# Editing an antibody Fv against a DUF4404 family protein

The starting design was an antibody Fv set against the helices and an acidic loop of a DUF4404 family protein from a Planctomycetaceae bacterium. All structures here were computed, and each change in binding reflects a model's assessment of the variant's interface rather than a measurement. Residues are numbered sequentially along each chain.

Target: MDTNELNDTLASLHEELTHGQELDEESRERLRVLLDDIRVALDGDPAERESPSSKDGSLGDRLQSAVVEFEAAHPHTSQLIGRIADGLSNMGI

Starting design: VH: EVQLVQSGPEVKKPGASIKVSCRASGYNFFISSITWVRQAPGQGLEWMGWIDTFDGETNSAQKFQGRVTMTTDTSTSTAYMEVRSLRSDDTAVYYCARAILRGGRIIGIAYWGQGTLVTVSS VL: DIVMTQSPLSLPVTLGQPASISCRSSRGLLDSDGYTTLNWFQQRPGQSPRRLIHNVSNRGSGVPDRFSGSGSRTDFTLKISRVEAEDVGVYYCMQGHSSPATFGQGTKVEIK

The predicted pose of the binder on its target:
């Protein structure tokens, strides 16, 4: 996944967050937090690769959980999350 | 290598406006954020605001709300800050810096531009 | 606004000796997700600020390990284990916990 594909995928996910009328507020907030964590991980600062103590597990685990959670009701959102998870895994994140 | 290159120094009269540019390179500008900090001569650092380059959201210190506008141009990886209605106490070096935001909070400021001296004198 | 108070404001040091700078915030800086948004910057004479420390104790990339940060809640410390000539400058703490982000007054470190 090159930088343009990554940016396009993140923009699409943000569009689902902002203008996705189907998302309930809890799902919207979870996605917002996830998007923040993805961006922190991609920022390239080694000290910022992982969130401080989190009950939700590693970023990779949280992305996979989100793929499953969104798959039935929001398949497009689930697909975008899956593409990001694959891209991050290929970067060693 | 990460770089933030700012526009050159300016001299302005009170009441004028200034627009400082900050061109970023060496990192993914789209997913990151820019904060602006100023330093009056001989003084400490003063935070002005940030712009989230990803979605265009901004936040600024209350003292600057109404006369500071922050924008970005992703196609040129450039951030801008405009200060209107300049006063003599706006004389300062203005810095852009790469900010790391989480939940609207600044968790870090990584790389700083070289600074832009703006002198406001009558 | 969260007030950040540094001490001392002027710190003359001897080359090769340790130095310590205190920073106190008027409110706790711990976020609900476990992050403490306390940062340290160095500004050498005539230069832009440079990141030293974030999240209380995490050194930025390229920062020598003679710099260390510690503290919790409202009381934080930056230490230089052995001062070198290149460490001359002004050091700032900053909180990013709540808007507006605020800096300490700065601590001027100089060789005596």
């Amino acid at each position: 996944m090159d930088t343009n594909e990554l940016n396009d995928t993140l923009a699409s996910l943000h569009e689902e967050l902002t203008h996705g009328q189907e998302l309930d507020e809890e799902s919207r907030e979870r996605l917002r937090v996830l998007l923040d964590d993805i961006r922190v991980a991609l920022d390239g600062d080694p000290a910022e690769r992982e969130s401080p103590s989190s009950k939700d597990g590693s970023l990779g685990d949280r992305l996979q959980s989100a793929v499953v959670e969104f798959e039935a009701a929001h398949p497009h959102t689930s697909q975008l999350i899956g593409r990001i998870a694959d891209g991050l895994s290929n970067m060693g994140i | 290598e990460v770089q933030l290159v700012q526009s050159g120094p300016e001299v302005k009269k009170p009441g004028a406006s200034i627009k400082v540019s900050c061109r970023a390179s060496g990192y993914n500008f789209f997913i990151s954020s820019i904060t602006w900090v100023r330093q009056a001569p001989g003084q400490g650092l003063e935070w002005m605001g940030w712009i989230d380059t990803f979605d265009g959201e901004t936040n600024s210190a209350q003292k600057f709300q109404g006369r500071v506008t922050m924008t970005t141009d992703t196609s040129t990886s450039t951030a801008y800050m405009e200060v209107r209605s300049l006063r003599s106490d706006d004389t300062a070096v203005y810095y852009c810096a790469r900010a790391i935001l989480r939940g609207g909070r600044i968790i870090g400021i990584a790389y700083w531009g070289q600074g832009t001296l703006v002198t406001v004198s009558s | 606004d969260i007030v950040m108070t540094q001490s001392p404001l002027s710190l003359p040091v001897t080359l090769g000796q340790p130095a310590s700078i205190s920073c106190r915030s008027s409110r706790g800086l711990l976020d609900s997700d476990g992050y403490t948004t306390l940062n340290w910057f160095q500004q050498r004479p005539g230069q832009s600020p440079r990141r030293l420390i974030h999240n209380v104790s995490n050194r930025g990339s390229g920062v020598p390990d003679r710099f260390s940060g510690s503290g919790s809640r409202t009381d934080f410390t930056l230490k230089i284990s052995r001062v070198e000539a290149e460490d001359v400058g002004v050091y700032y703490c900053m909180q990013g916990h709540s808007s507006p982000a605020t800096f300490g007054q700065g601590t001027k470190v100089e060789i005596k």

VH made most of the contacts. CDR-H1 reached from target Asn7 to Asp43, CDR-H2 lay across the helices carrying Leu10, His14, Leu35 and Arg39, and CDR-H3 covered the stretch from Asp36 to Asp43. VL touched the target farther along, between Asp45 and Pro52.

## The target's first helix

The first trial made the edit F54E in VH, replacing a CDR-H2 ring that packed against target Leu10, His14, Leu35 and Arg39. With this edit, binding was predicted to weaken greatly. The model could not place the variant reliably. A carboxylate beside two leucines would probably pay heavily for shedding water, even with Arg39 nearby.

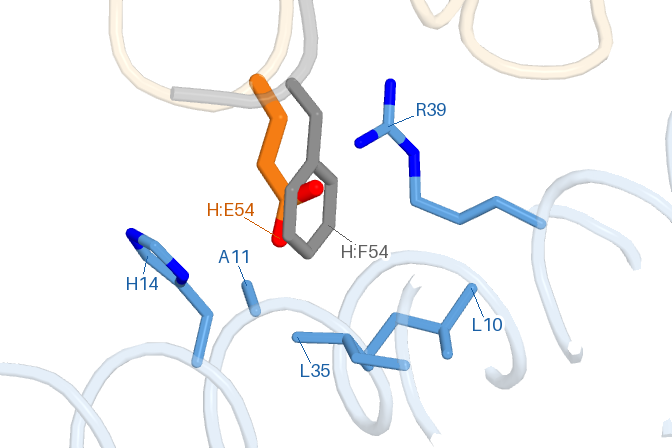
VH F54E laid onto the earlier pose near target Leu10, His14, Leu35 and Arg39, with the old side chain gray, the new one orange and target residues blue. These views use one predicted model apiece and draw its polar contacts as dashes; only those that persist from model to model count as bonds in the text.

VH N28D changed a CDR-H1 amide that hydrogen-bonded to target Asn7. Against the working design, still the starting one, it was predicted to be a far poorer binder. Again no dependable pose emerged. Aspartate keeps asparagine's shape, but it cannot donate a side-chain hydrogen bond and brings negative charge to an acidic target. Either may have mattered.

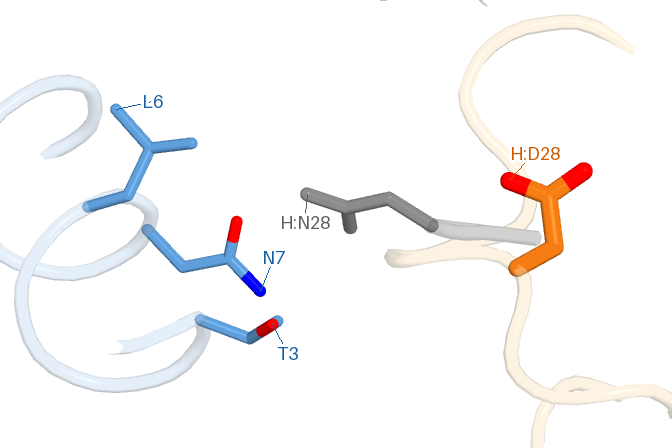
VH N28D laid onto the earlier pose near target Thr3, Leu6 and Asn7.

## CDR-H3 and the acidic stretch

VH R98Y and R102K came together. Arg98 had packed on target Asp43, formed a salt bridge with it and hydrogen-bonded to its backbone, while Arg102 had paired with target Asp37 and rested on Val40. In the model, the pair rendered the Fv much less sticky. Its position was too uncertain to read contacts from, and the loss could not be assigned to either edit.

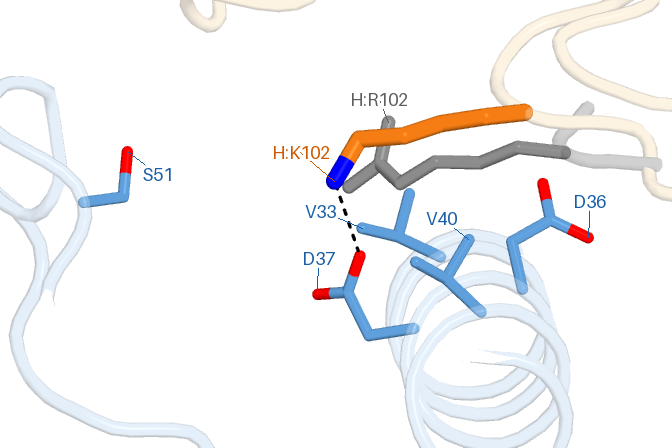
VH R102K near target Asp36, Asp37 and Val40.

VH R98H then changed only the arginine facing target Asp43. By the model's account, it likely enhanced binding, and it entered the working design. His98 hydrogen-bonded to Asp43 and packed against it, although the salt bridge and backbone bond were gone and VH Phe54 lost touch with target Leu35. These contacts did not explain the gain, but a compact polar ring may have fitted the space more easily than arginine.

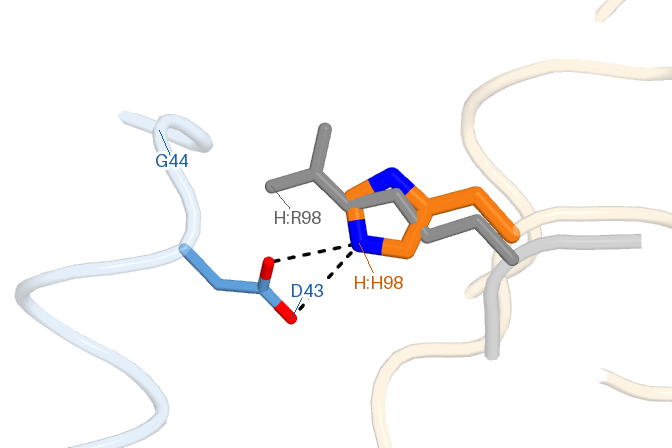
VH R98H near target Asp43 and Gly44.

VH Y111W replaced a CDR-H3 tyrosine that had no consistent contact with the target. The variant was predicted to be a stronger binder, and the edit was kept. Trp111 lay against target Gly44 and Asp45, VH Phe54 regained Leu35, and VH Ile100 packed on Asp43. Glycine leaves its backbone exposed, and the broader indole probably reached a surface that tyrosine could not.

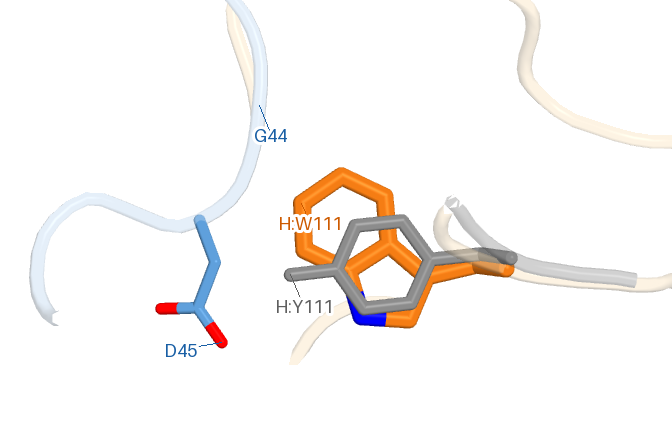
VH Y111W near target Gly44 and Asp45.

## CDR-H1 and CDR-H2 across the helices

VH F30H altered a ring that sat on target Asn7 and Ala11. When it was applied, the modelled interaction weakened, and the edit was dropped. His30 kept Asn7 but not Ala11, and VH Phe54 slipped off Leu35. The smaller, more polar ring presumably covered alanine's methyl less well, though the loss at Leu35 may also have contributed.

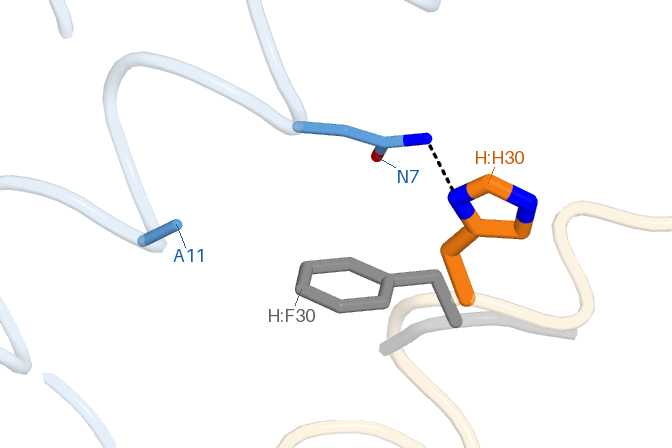
VH F30H near target Asn7 and Ala11.

VH D55F replaced a CDR-H2 aspartate that by now only grazed target His14. It was predicted to leave the Fv a far poorer binder than the working design. Phe55 packed on target Arg28, Leu31, Arg32 and Leu35, but the Fv shifted: VH Phe30 moved from Asn7 to His14, Phe54 left Leu10, and Ser32 lost its bond to Asp43. With the loop otherwise unchanged, the ring seemed to find room only at the expense of established contacts.

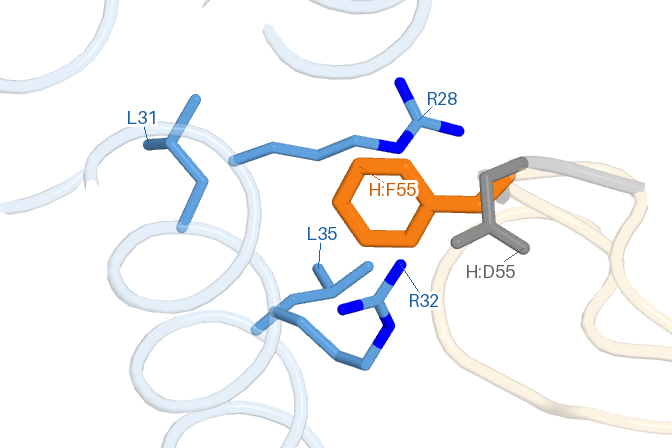
VH D55F near target Arg28, Leu31, Arg32 and Leu35, with the old binder laid onto the new pose.

The next trial combined VH D55F, at the residue skimming target His14, with T53A, at a threonine with no lasting target contact. Together they made the modelled Fv stickier, and both were carried forward. The pose held, Phe55 packed on target His14, Arg32, Leu35 and Arg39, and VH Glu57 gained a salt bridge to Arg32.

Ala53 made no steady contact either, yet it was the only difference from the previous trial. Trimming the branched threonine may have let CDR-H2 seat the new ring without moving the Fv. T53A was not tried alone, so its value without Phe55 remained unknown.

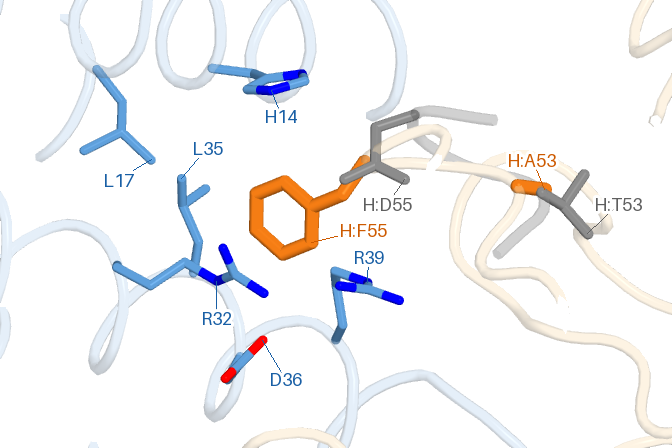
VH D55F and T53A near target His14, Arg32, Leu35 and Arg39.

VH S32T added a methyl to the CDR-H1 serine that hydrogen-bonded to target Asp43. According to the model, it likely diminished binding severely. Thr32 lost that bond and merely brushed Arg39. The Fv shifted, with VH Phe54 leaving target Leu10 and Arg39, which suggested little room for a branched side chain here.

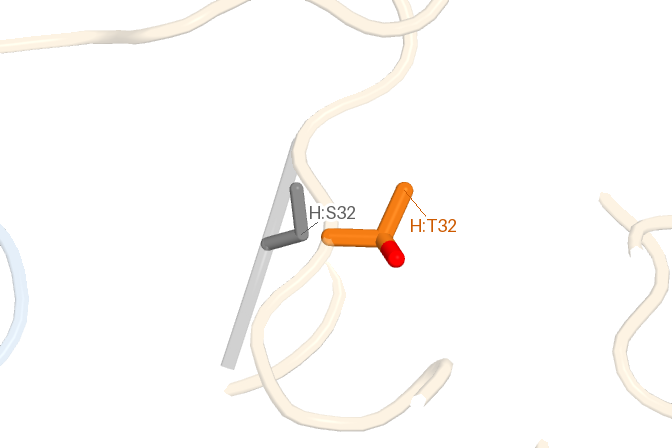
VH S32T, with the old binder laid onto the new pose.

VH F30H was tried again, now alongside Ala53 and Phe55, with Phe30 still on target Asn7 and Ala11. The variant was predicted to bind about as well as the working design and was not adopted. His30 again touched only Asn7, but this time VH Phe54 held on to Leu35. The remodelled CDR-H2 may have made the Ala11 contact more dispensable.

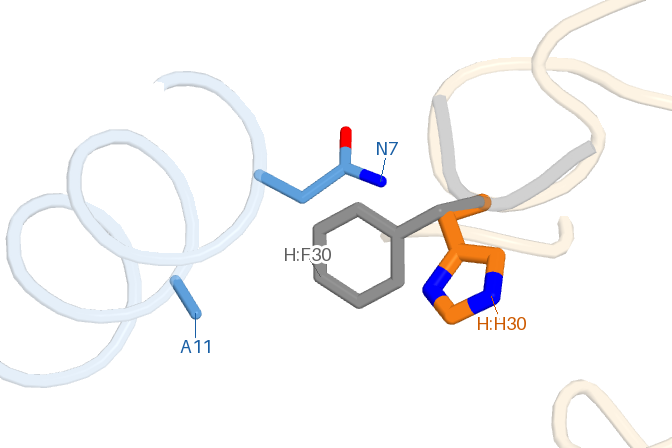
VH F30H near target Asn7 and Ala11.

VH S33G removed a side chain that only glanced off target Arg39. With this edit, predicted binding stayed essentially unchanged, so the serine remained. Gly33 had no persistent contact, while VH Arg102 picked up packing on target Asp36. The serine apparently contributed little.

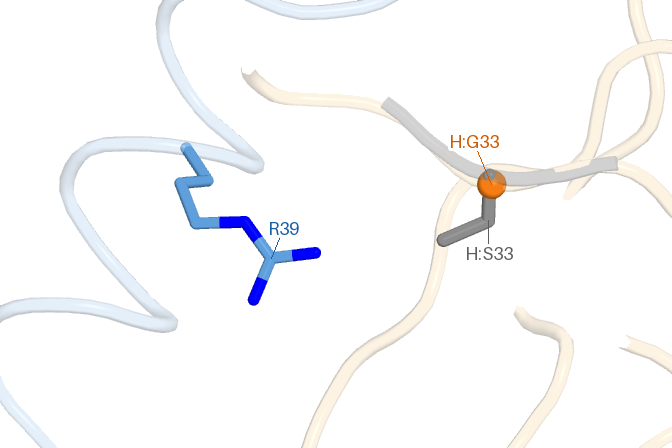
VH S33G near target Arg39.

VH F30L put an aliphatic side chain in place of the ring on target Asn7 and Ala11. Against the working design, it was predicted to give a far poorer binder. Leu30 lay on Ala11 and His14 in a shifted pose, where VH Ser32 lost Asp43 and Phe54 gave up Leu10 and Arg39. Since histidine had held the pose, a flat ring against Asn7 seemed more important than hydrophobicity alone.

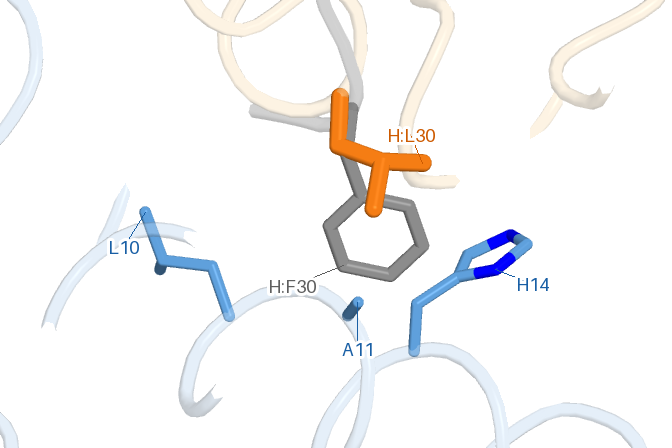
VH F30L near target Leu10, Ala11 and His14, with the old binder laid onto the new pose.

VH F30H and S33G were then combined, changing the ring on target Asn7 and Ala11 and the serine at the edge of Arg39. In the model, they left the Fv about as sticky as before, and neither was kept. His30 touched Asn7, Gly33 had no steady partner, and VH Arg102 added Asp36. The edits appeared to act independently, just as each had alone.

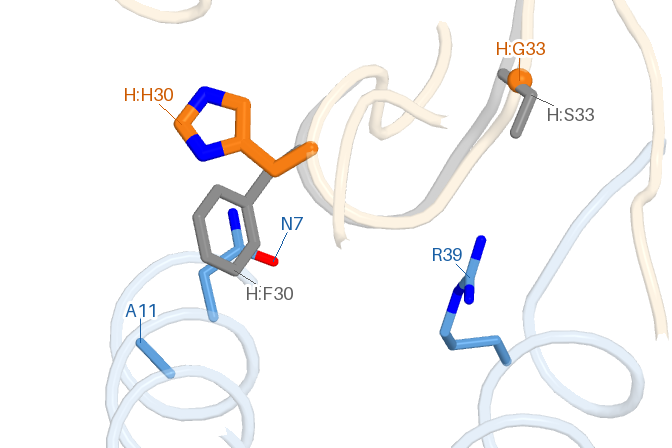
VH F30H and S33G near target Asn7, Ala11 and Arg39.

## The surface around Arg39, Val40 and the adjoining loop

VH I107L changed a CDR-H3 residue that rested on target Val40. The model suggested little or no effect on binding, and isoleucine stayed. Leu107 made the same contact, so this spot probably accepted either branching pattern in a nonpolar side chain of that size.

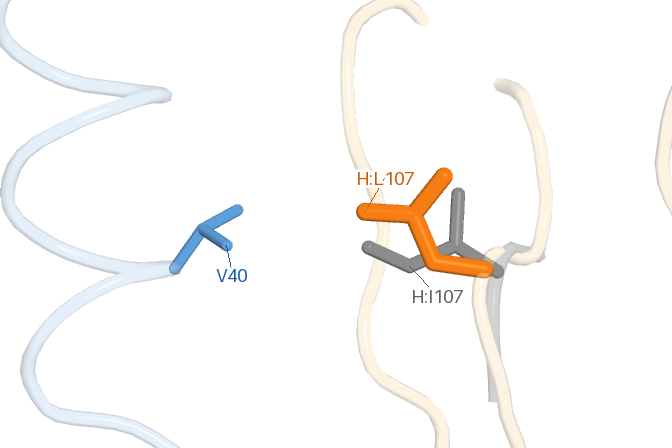
VH I107L near target Val40.

VH F54K put a positive charge in place of the ring on target Leu10, His14, Leu35 and Arg39. The variant was predicted to be a much weaker binder. Lys54 found no stable contact, VH Phe55 lost Arg32 and Leu35, and VH Ser32 lost Asp43, although VL Tyr35 gained packing on Pro52. With both charges having fared badly, the likeliest requirement here was broad nonpolar packing.

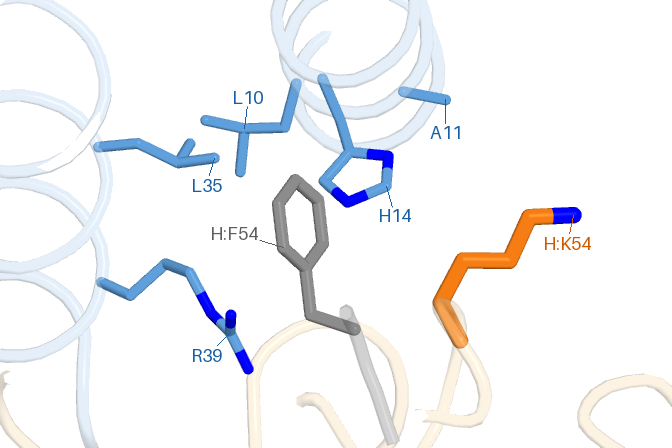
VH F54K near target Leu10, His14, Leu35 and Arg39.

VH D52R and E57R reversed the CDR-H2 charges that paired with target Arg39 and Arg32, respectively. When both were applied, predicted binding fell sharply. The model settled on no trustworthy pose. Arginine facing arginine probably turned attraction into repulsion, despite the target's overall acidity, though neither edit's share could be separated.

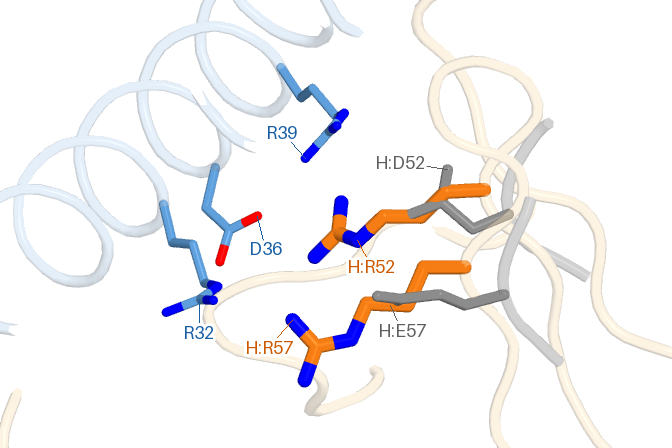
VH D52R and E57R near target Arg32, Asp36 and Arg39.

VH I100H and R102L came as a pair. Ile100 had packed on target Val40 and Asp43, while Arg102 had bridged to Asp37 and touched Val40, close to the like charge of target Arg62. The pair was predicted to leave the Fv a far poorer binder than the working design.

His100 hydrogen-bonded to Asp43 and reached Glu48, and Leu102 lay on Asp36 and Pro52. Both positions left Val40, as did VH Ile107, and VL traded Ser61's bonds to Asp45 and Glu48 for ones from Arg51 and His54. Uncovering Val40 and losing the Asp37 bridge probably outweighed any relief near Arg62, but neither edit was isolated.

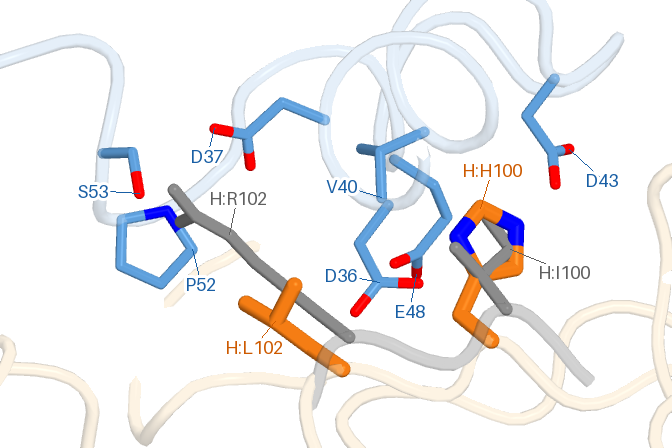
VH R102L and I100H near target Asp36, Asp37, Val40, Asp43, Glu48 and Pro52.

VH W111Y restored the original tyrosine in place of the indole on target Gly44 and Asp45. This rendered the modelled Fv less sticky, so tryptophan stayed. Tyr111 again had no steady contact, and VH Ser32 and Ile100 both lost Asp43, though Ile31 gained packing on Arg39. The reversal supported the idea that the larger ring steadied this end of the interface.

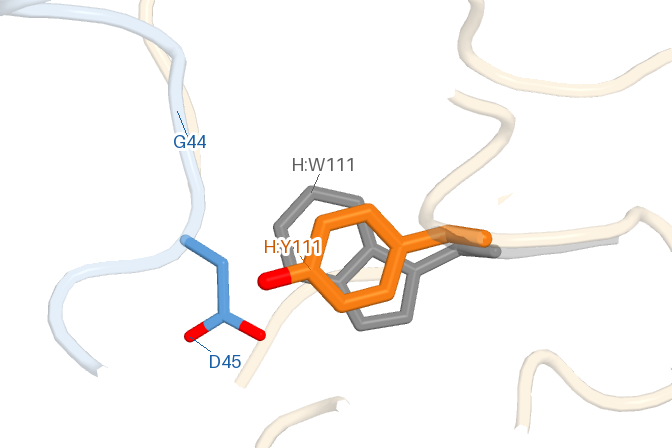
VH W111Y near target Gly44 and Asp45.

## The complete interface

The best design carried VH T53A, D55F, R98H and Y111W. It was predicted to bind far better than the starting Fv, with a confidently modelled interface.

Final design: VH: EVQLVQSGPEVKKPGASIKVSCRASGYNFFISSITWVRQAPGQGLEWMGWIDAFFGETNSAQKFQGRVTMTTDTSTSTAYMEVRSLRSDDTAVYYCAHAILRGGRIIGIAWWGQGTLVTVSS VL: DIVMTQSPLSLPVTLGQPASISCRSSRGLLDSDGYTTLNWFQQRPGQSPRRLIHNVSNRGSGVPDRFSGSGSRTDFTLKISRVEAEDVGVYYCMQGHSSPATFGQGTKVEIK

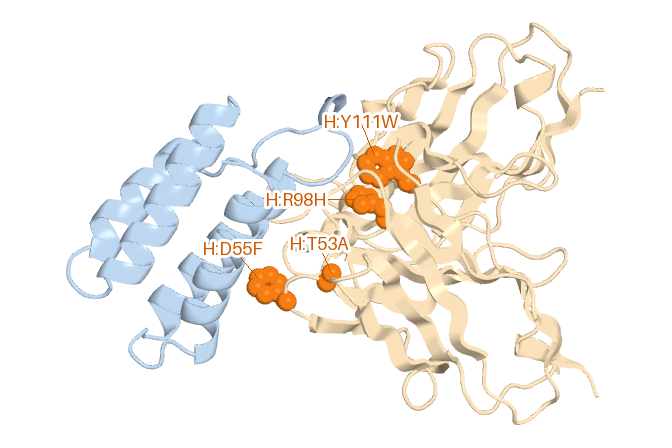
The final complex, with the target pale blue, the binder pale orange and side chains that differ from the start as orange spheres.

On the target's helices, the predictions favored aromatic rings. VH Phe54 covered Leu10, His14, Leu35 and Arg39, and Phe55 extended that patch when accompanied by Ala53. At Asn7, they favored the neutral amide of VH Asn28 and a ring at VH position 30, where phenylalanine was more dependable than histidine.

Around Asp43, they favored compact hydrogen-bonding side chains, VH Ser32 and His98, with the broad Trp111 over Gly44 and Asp45. Val40 suited nonpolar cover from VH Ile100 and either isoleucine or leucine at 107. Charges were best matched locally: VH Asp52 to Arg39, Glu57 to Arg32 and Arg102 to Asp37. The unedited VL added Arg51 at Glu48 and Ser61 at Asp45 and Glu48.

The predictions argued against either charge at VH 54, aspartate at 28, leucine at 30, threonine at 32, and Phe55 with Thr53 still in place. They also disfavored reversing both CDR-H2 acids or stripping the cover from Val40. New contacts were favored when the Fv kept its pose and its hold on Asp43.